# A nanobody against a fungal yippee-like protein

The target is a yippee-like protein from the fungal family Mortierellaceae, or possibly one domain of it. The site combines an edge of its strands with several neighbouring loops, and the binder is a 115-residue nanobody.

Target sequence: MGIVYKNYLHVESGGKILVCNSCKTHFATYDHILDRRFYGQYGKAYLFSNVINVYAGEAEDRKMRTGLHTVQDIHCAECSTVVGWKYLVAYETDQRYKEGRFILERTLLDYIQM

Starting nanobody: EVQLVESGGGLVQTGDSLRLSCAASGSDLNNKFRAWFRQAPGKQRELVARVTFRGRLNYADFAKVRFTISRDTAKQTVYLQMSSLRPEDTAVYYCAVLLGVDFYWGQGTQVTVSS

Folding the sequences together gives this model.
């Protein structure tokens, strides 16, 4: 099989790994942030195409500043803390680029610098 | 290809114990998130117990006292020890592994608890 699912991320010297603030579980690399100008419940949030070591909760409709969305909260797989959400459906046409993408709340992250 | 095979289900009486097993093959899953879920007729699939990749154990409220999850890393097998079984525990029990953001499921094993 060509794809290996990792529990730990690795980056070149000087790179950063984003981790759960509470338990330090690896979620994503800093270089893979698609957009840093999202906002969540606790301030700034980061957009990603993919993350690891999270699982999704139930789908729910959520009214956001940019319109109605269907989302799933995502939980740290190690400690169960809600750390962001996954966009399932964006009902406004100009927001559909978010579908299938993940938000991590900045204040719920820490980082490891290699 | 990852495969999970549950075993150990069956028909038992109220108050009995059962141990379910979930053997993994096709990949090394020893340090992965493993879980047991169950689904009773007409109900949604619900978490019973889990072990995280660091070995932390968590249980649903209904399972905290009566069920124990454990892992045998040498056999790549996860167990669910169920005691003091009740008719409401009747369900298909599924084991699962989290790979990336997706759960991969076994075929399930039926547990039926009679009065």
């Amino acid at each position: 099989m060509g794809i290996v699912y990792k529990n730990y991320l690795h980056v070149e010297s000087g790179g950063k790994i984003l981790v759960c603030n509470s338990c330090k579980t690896h979620f994503a690399t800093y270089d893979h942030i698609l957009d840093r100008r999202f906002y969540g419940q606790y301030g700034k949030a980061y957009l990603f195409s993919n993350v690891i070591n999270v699982y999704a909760g139930e789908a729910e409709d959520r009214k956001m500043r940019t319109g109605l969305h269907t989302v799933q909260d995502i939980h740290c797989a190690e400690c169960s803390t809600v750390v962001g959400w996954k966009y399932l459906v964006a009902y406004e046409t100009d927001q559909r680029y978010k579908e299938g993408r993940f938000i991590l709340e900045r204040t719920l992250l820490d980082y490891i610098q290699m | 290809e990852v495969q999970l095979v549950e075993s150990g289900g069956g028909l038992v009486q109220t108050g009995d114990s059962l141990r379910l097993s979930c053997a993994a093959s096709g990949s090394d899953l020893n340090n992965k998130f493993r879980a047991w879920f169950r689904q009773a007729p007409g109900k949604q699939r619900e978490l019973v117990a889990r072990v995280t990749f660091r070995g932390r154990l968590n249980y649903a409220d209904f399972a905290k006292v009566r069920f124990t999850i454990s892992r045998d890393t040498a056999k790549q097998t996860v167990y669910l020890q169920m005691s003091s079984l009740r008719p409401e525990d009747t369900a298909v029990y599924y084991c699962a592994v989290l790979l990336g953001v997706d759960f991969y499921w076994g075929q399930g094993t039926q547990v039926t608890v009679s009065s």

Every structure and binding outcome here comes from computational prediction, not from experiment. Residues are numbered sequentially along each chain, without an antibody scheme. Each candidate is made by swapping binder residues in the current lead and is compared with that lead.

At the start, the binder's CDR1 touches the target's Tyr5, Asn7 and Ala77, CDR2 gathers around the target's Glu78, and CDR3 lies against its Tyr5, Val51, Tyr55 and Phe102.

## CDR2 and its neighbouring loops

What happens with Thr52→Asn + Gly100→Thr? The modelled interface deteriorates sharply, and no reliable binding pose emerges. In the lead, Thr52 hydrogen-bonds to the target's Glu78 and rests against it, while Gly100 only grazes the target. Altered hydrogen-bond geometry in CDR2 or added bulk in CDR3 could be responsible.

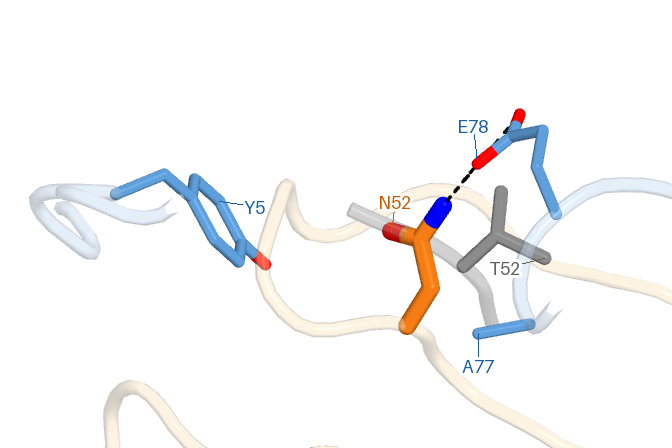
Thr52→Asn with the target's Tyr5, Ala77 and Glu78; in the close-ups, the old side chain is gray, the new one orange and the target's residues blue. In every panel, a dashed line is a polar contact in that particular model; the text goes by what most predictions agree on, which may be fewer bonds.

How does Phe53→Met + Asn58→His fare? The pair is predicted to be beneficial and becomes the current lead. Phe53 lay against the target's Asn7, Tyr8 and Thr25. Met53 keeps Asn7, turns toward the target's Asn53, Ala77 and Glu78, and hydrogen-bonds to Glu78 through its backbone. A flexible chain may fit here better than a ring. Neither residue at binder position 58 makes steady contact, but the credit cannot be divided.

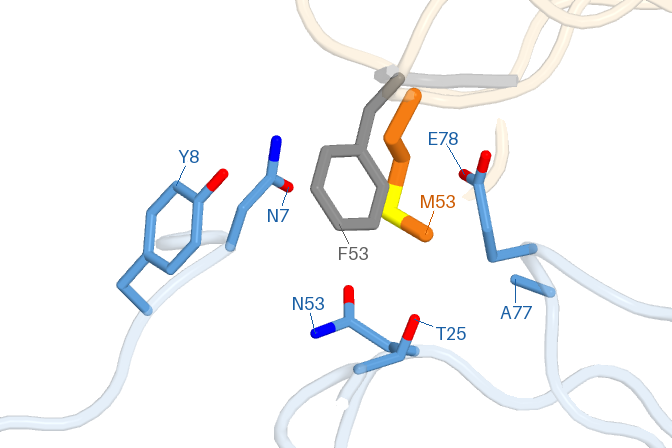
Phe53→Met with the target's Asn7, Tyr8, Thr25, Asn53, Ala77 and Glu78.

And Arg54→Leu? This is predicted to be strongly deleterious, leaving no dependable pose. In CDR2, Arg54 hydrogen-bonds to the target's Thr25 and Cys23 backbone, and forms a salt bridge with its Glu78. Leucine has neither the charge nor the side-chain donors for that work, which probably explains the loss.

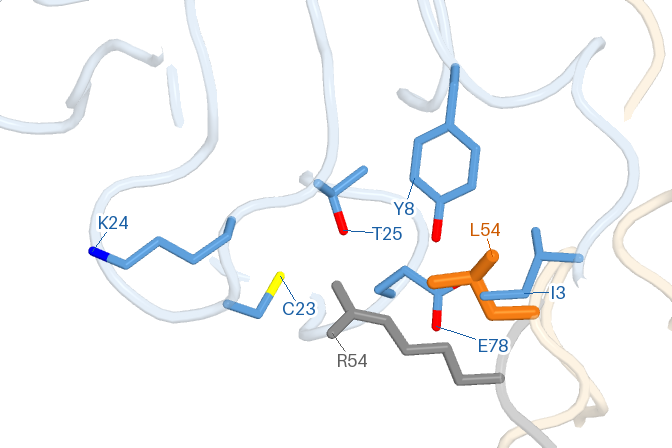
Arg54→Leu with the target's Cys23, Lys24, Thr25 and Glu78.

What about Thr52→Ala + Phe103→Ile? The modelled interface deteriorates greatly, and the binder cannot be placed with confidence. Alanine lacks the hydroxyl that Thr52 offers the target's Glu78, and isoleucine lacks the ring that Phe103, in CDR3, lays against the target's Tyr55. Either loss could matter.

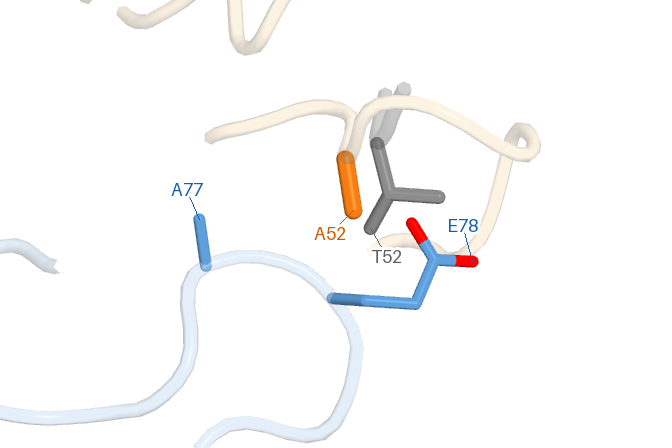
Thr52→Ala with the target's Ala77 and Glu78.

What comes of Asn31→Thr + Arg56→Thr? The pair is predicted to be highly deleterious, with no settled pose. Asn31, in CDR1, bonds to the target's Asn7 through its backbone, which threonine could in principle also do. Arg56, in CDR2, forms a salt bridge with the target's Glu78. Losing that charge is a plausible cause, though neither swap is tested alone.

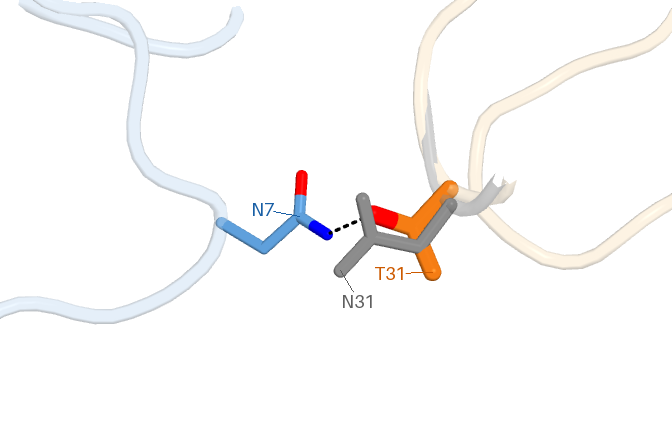
Asn31→Thr with the target's Asn7.

## CDR3 and CDR1 beside the target's tyrosines

What does Tyr104→Asp do? It is predicted to be neutral, so the lead stays. Tyr104 only brushes the target's Tyr5, and aspartate makes no lasting contact. The binder's Val101 gains a backbone hydrogen bond with the target's Ala56 but leaves its Val51, while the binder's Lys32 and Leu99 lose contacts with Tyr5. These shifts may offset one another.

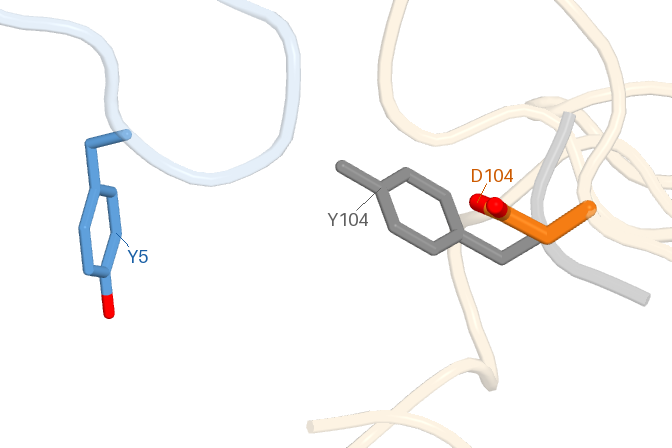
Tyr104→Asp with the target's Tyr5.

Where does Phe33→Met take us? The modelled interface improves, and this candidate becomes the current lead. In CDR1, both side chains sit against the target's Tyr55 and Ala77. The difference appears nearby, where the binder's Arg50 now leans on Tyr55 and hydrogen-bonds to the backbone of the target's Ala77 and Glu78. Slimmer methionine may give the arginine room to settle.

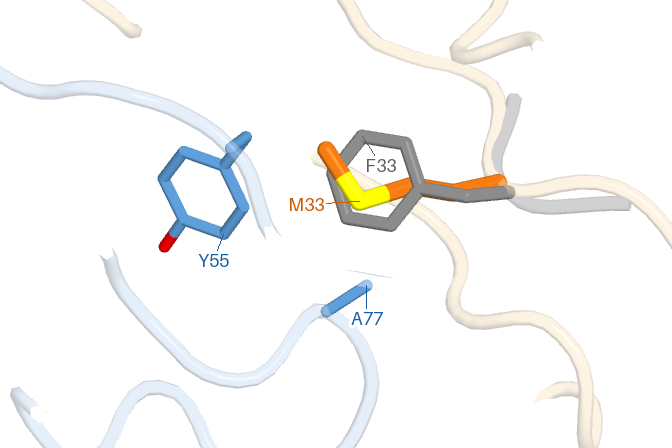
Phe33→Met with the target's Tyr55 and Ala77.

How about Leu99→Pro? The modelled interface deteriorates severely, and no trustworthy pose remains. Leu99 rests on the target's Tyr5. Proline is also nonpolar, but it restricts the backbone and removes an amide hydrogen, so it may distort CDR3.

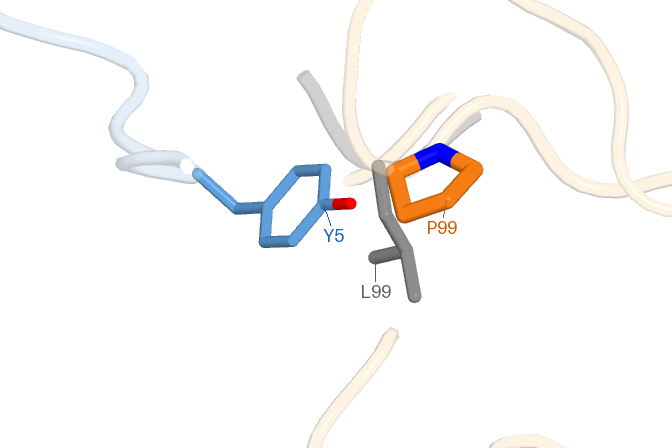
Leu99→Pro with the target's Tyr5.

What follows from Gly100→Asp? The swap is predicted to be strongly deleterious. Glycine skims the target's Tyr5 and its Ile52 to Val54 stretch, while aspartate just brushes the target's Tyr5 and Val54. Such faint contacts do not explain the result. The loop may need glycine's small size or backbone freedom, which would also fit the earlier candidate carrying Thr100.

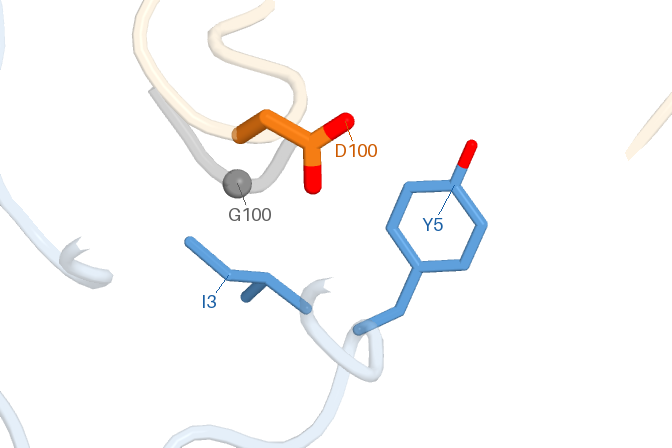
Gly100→Asp with the target's Ile3 and Tyr5.

What of Leu98→Val + Leu99→Phe? The modelled interface deteriorates badly, yielding no credible pose. These CDR3 leucines lie against the target's Tyr55 and Tyr5, respectively. Valine shortens the first side chain and phenylalanine enlarges the second, so keeping both hydrophobic is apparently not enough.

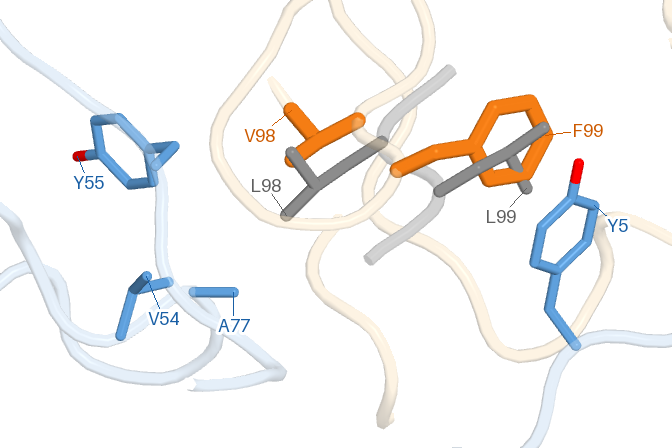
Leu98→Val + Leu99→Phe with the target's Tyr5, Val54, Tyr55 and Ala77.

And Leu99→Tyr by itself? The prediction is neutral, and the lead is unchanged. Where leucine sat against the target's Tyr5, tyrosine only grazes Tyr5 and Ile3, and the binder's Lys32 stops leaning on Tyr5. Since a ring is tolerated here, suspicion for the previous result shifts toward Val98.

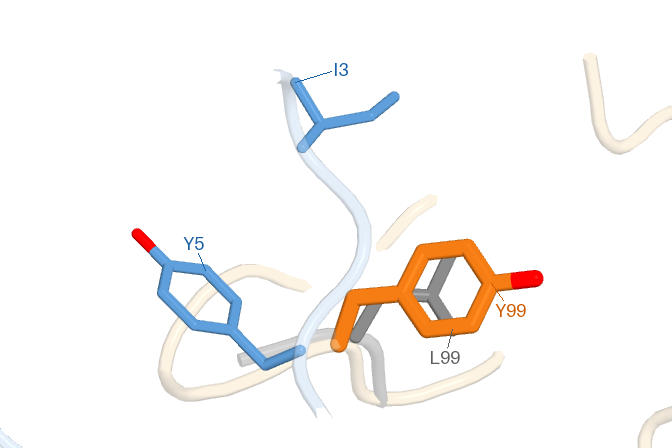
Leu99→Tyr with the target's Ile3 and Tyr5.

How does Leu98→Tyr + Leu99→Ser turn out? It is predicted to be very deleterious. Tyr98 leaves the target's Tyr55 for its Asn53, Val54 and Ala77, hydrogen-bonding to the Val54 backbone. Ser99 stays on the target's Tyr5 and adds a backbone bond with its Lys6. However, the binder's Asn31 and Lys32 lose their hydrogen bonds to the target's Asn7 and Tyr5. The new CDR3 contacts seem to come at CDR1's expense.

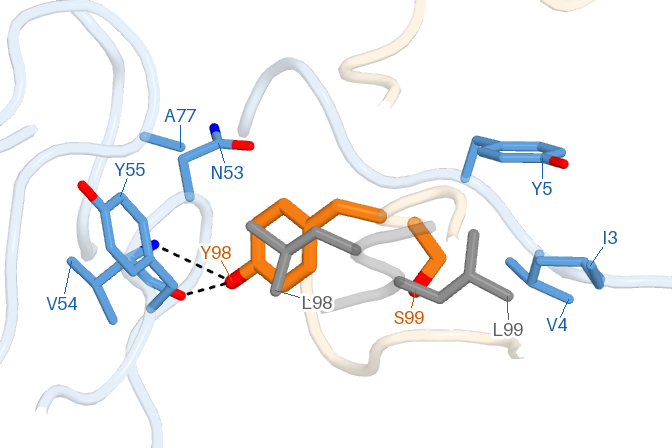
Leu98→Tyr + Leu99→Ser with the target's Tyr5, Asn53, Val54, Tyr55 and Ala77.

What happens with Leu99→Ile? The modelled interface holds about steady, and the lead stays. Isoleucine rests on the target's Tyr5 as leucine does, suggesting that this position is indifferent to where the side chain branches.

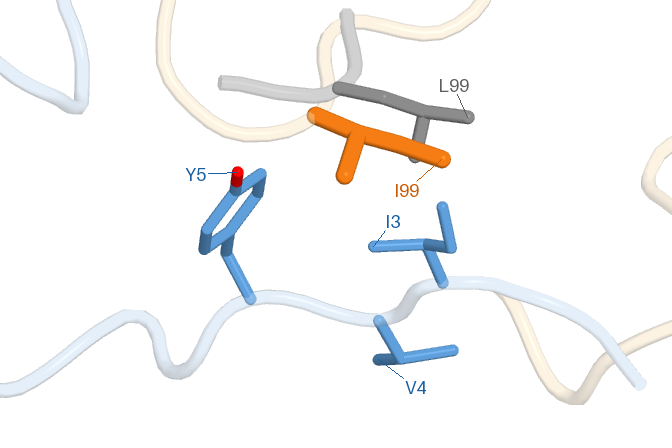
Leu99→Ile with the target's Ile3, Val4 and Tyr5.

## The edge of CDR2 and the middle of CDR3

What is the effect of His58→Thr? The modelled interface deteriorates. His58 lightly touches the target's Glu78, Cys79 and Ser80, whereas threonine makes no steady contact. The binder's Met33 also leaves the target's Ala77, and its Arg50 loses the bonds to the target's Ala77 and Glu78 backbone. Histidine may therefore help indirectly, by supporting its neighbours.

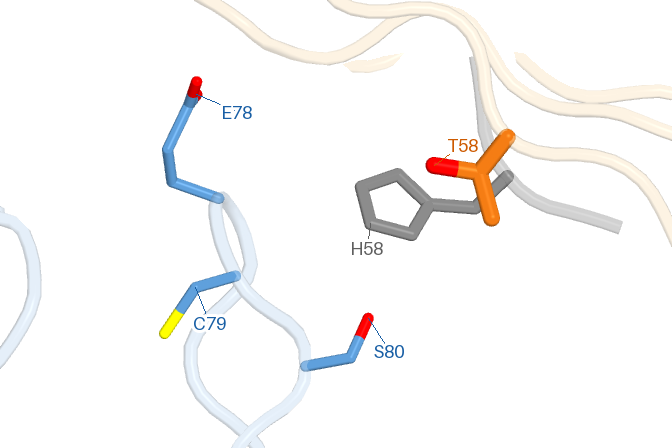
His58→Thr with the target's Glu78, Cys79 and Ser80.

How does Val101→Ala fare? The modelled interface improves greatly, making this the current lead. Valine sits against the target's Val51, Val54 and Phe102. Alanine gives up Val54 but keeps the others, and the binder's Leu98 now reaches the target's Asn53. The smaller side chain probably lets CDR3 lie closer while still meeting the hydrophobic patch.

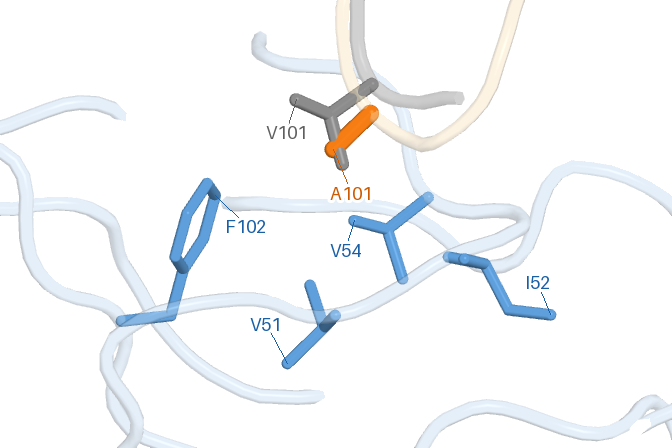
Val101→Ala with the target's Val51, Ile52, Val54 and Phe102.

What about Leu98→Ile? This is predicted to be strongly deleterious. Leucine spans the target's Asn53, Val54 and Tyr55, while isoleucine keeps only Tyr55. The binder's Arg54 gains a salt bridge with the target's Glu78, evidently without compensating. Leucine's particular shape seems to matter, consistent with the paired candidates carrying Val98 or Tyr98.

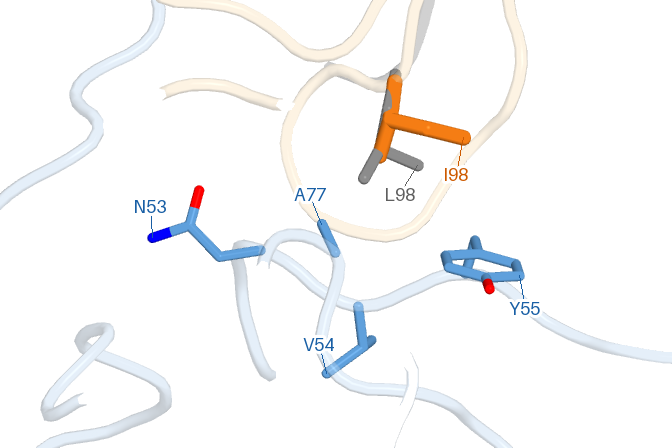
Leu98→Ile with the target's Asn53, Val54, Tyr55 and Ala77.

## Around the target's Glu78 loop

What does Arg50→Tyr bring? It is predicted to be neutral and is not carried forward. Tyrosine keeps arginine's contact with the target's Tyr55 and hydrogen-bonds to it, but gives up the bonds to the target's Ala77, Glu78 and Ser80. The binder's His58 now bonds to the Glu78 backbone and rests on the target's Cys79, while its Met53 leaves Ala77 and Glu78. One network appears to substitute for another.

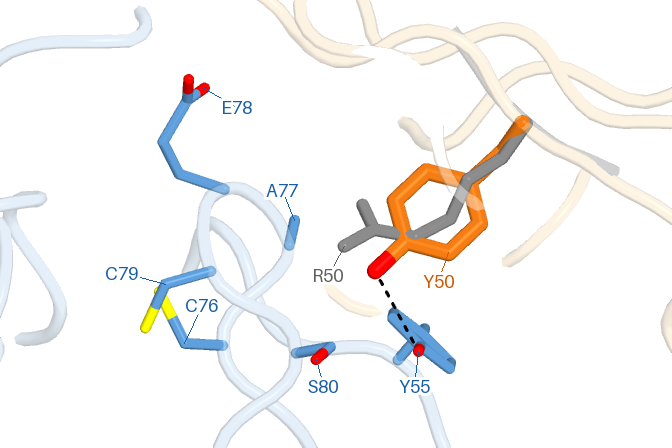
Arg50→Tyr with the target's Tyr55, Ala77, Glu78, Cys79 and Ser80.

And Thr52→Gly? The modelled interface deteriorates. Glycine loses threonine's hydrogen bond and close fit with the target's Glu78. The binder's Met33 and Met53 leave the target's Ala77, and its Arg50 loses the bond to the Glu78 backbone. New contacts form, from the binder's Val2, Met53 and Gly100 to the target's Tyr5, Thr25 and Val4, respectively. The binder seems to shift without a threonine to steady it.

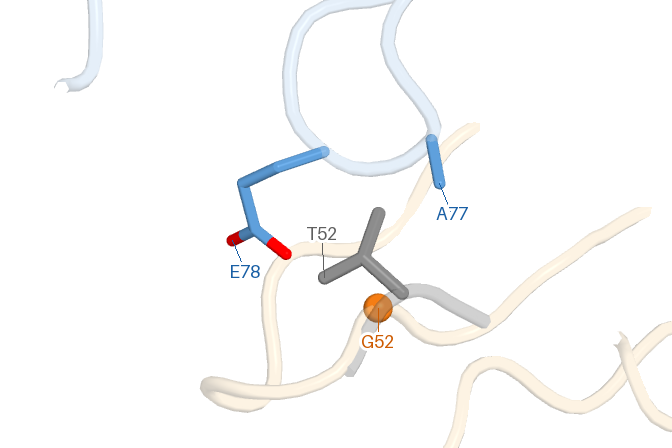
Thr52→Gly with the target's Ala77 and Glu78.

What comes of Thr52→Gly + Leu99→Gly? The pair is predicted to be severely deleterious, with no reliable pose. It removes the side chains that meet the target's Glu78 and Tyr5. Because Thr52→Gly alone costs less, glycine at binder position 99 probably adds to the damage, through lost contact or a looser loop.

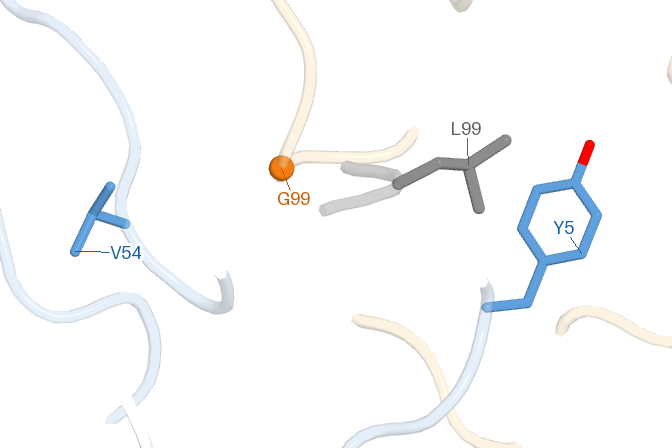
Leu99→Gly, with the variant laid onto the earlier design's pose, beside the target's Tyr5 and Val54.

## The interface as a whole

The best design carries Phe33→Met + Phe53→Met + Asn58→His + Val101→Ala. Its modelled interface is greatly improved over the start and is predicted with confidence.

Final nanobody: EVQLVESGGGLVQTGDSLRLSCAASGSDLNNKMRAWFRQAPGKQRELVARVTMRGRLHYADFAKVRFTISRDTAKQTVYLQMSSLRPEDTAVYYCAVLLGADFYWGQGTQVTVSS

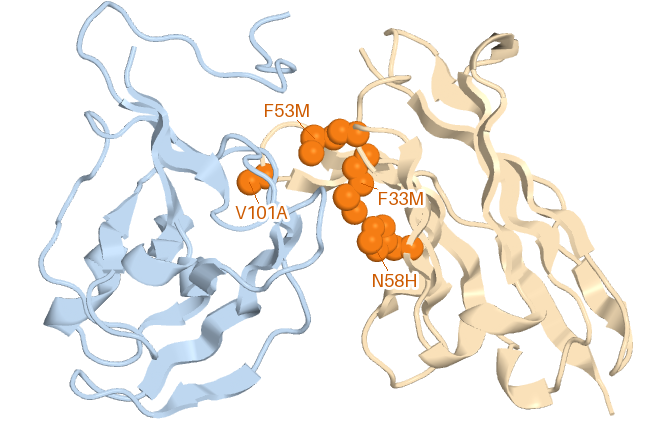
The whole final complex, with the target pale blue, the binder pale orange and the side chains that differ from the start as orange spheres.

What does this target want from a binder? Around its Glu78, the predictions favor a hydrogen-bonding threonine at binder position 52 and a long, charged arginine at 54, with Arg56 worth keeping on weaker evidence. They favor flexible methionine at 33, against the target's Tyr55 and Ala77, and the pairing of Met53 with His58. Binder position 50 accepts arginine or tyrosine.

Along the target's Asn53 to Tyr55 stretch, the predictions favor leucine at binder position 98 and glycine at 100, whose backbone bonds to Asn53 in the final model. A small alanine at 101 suits the target's Val51 and Phe102. The binder's Phe103 rests on Tyr55, and its framework Gln44 meets the target's Glu58 and Ala59, though neither is tested alone. Beside the target's Tyr5, binder position 99 accepts leucine, isoleucine or tyrosine.

The predictions argue against removing the polar side chains that meet Glu78, reshaping Leu98, placing proline at 99 or aspartate at 100, and gaining CDR3 contacts at the cost of CDR1's hydrogen bonds to the target's Tyr5 and Asn7.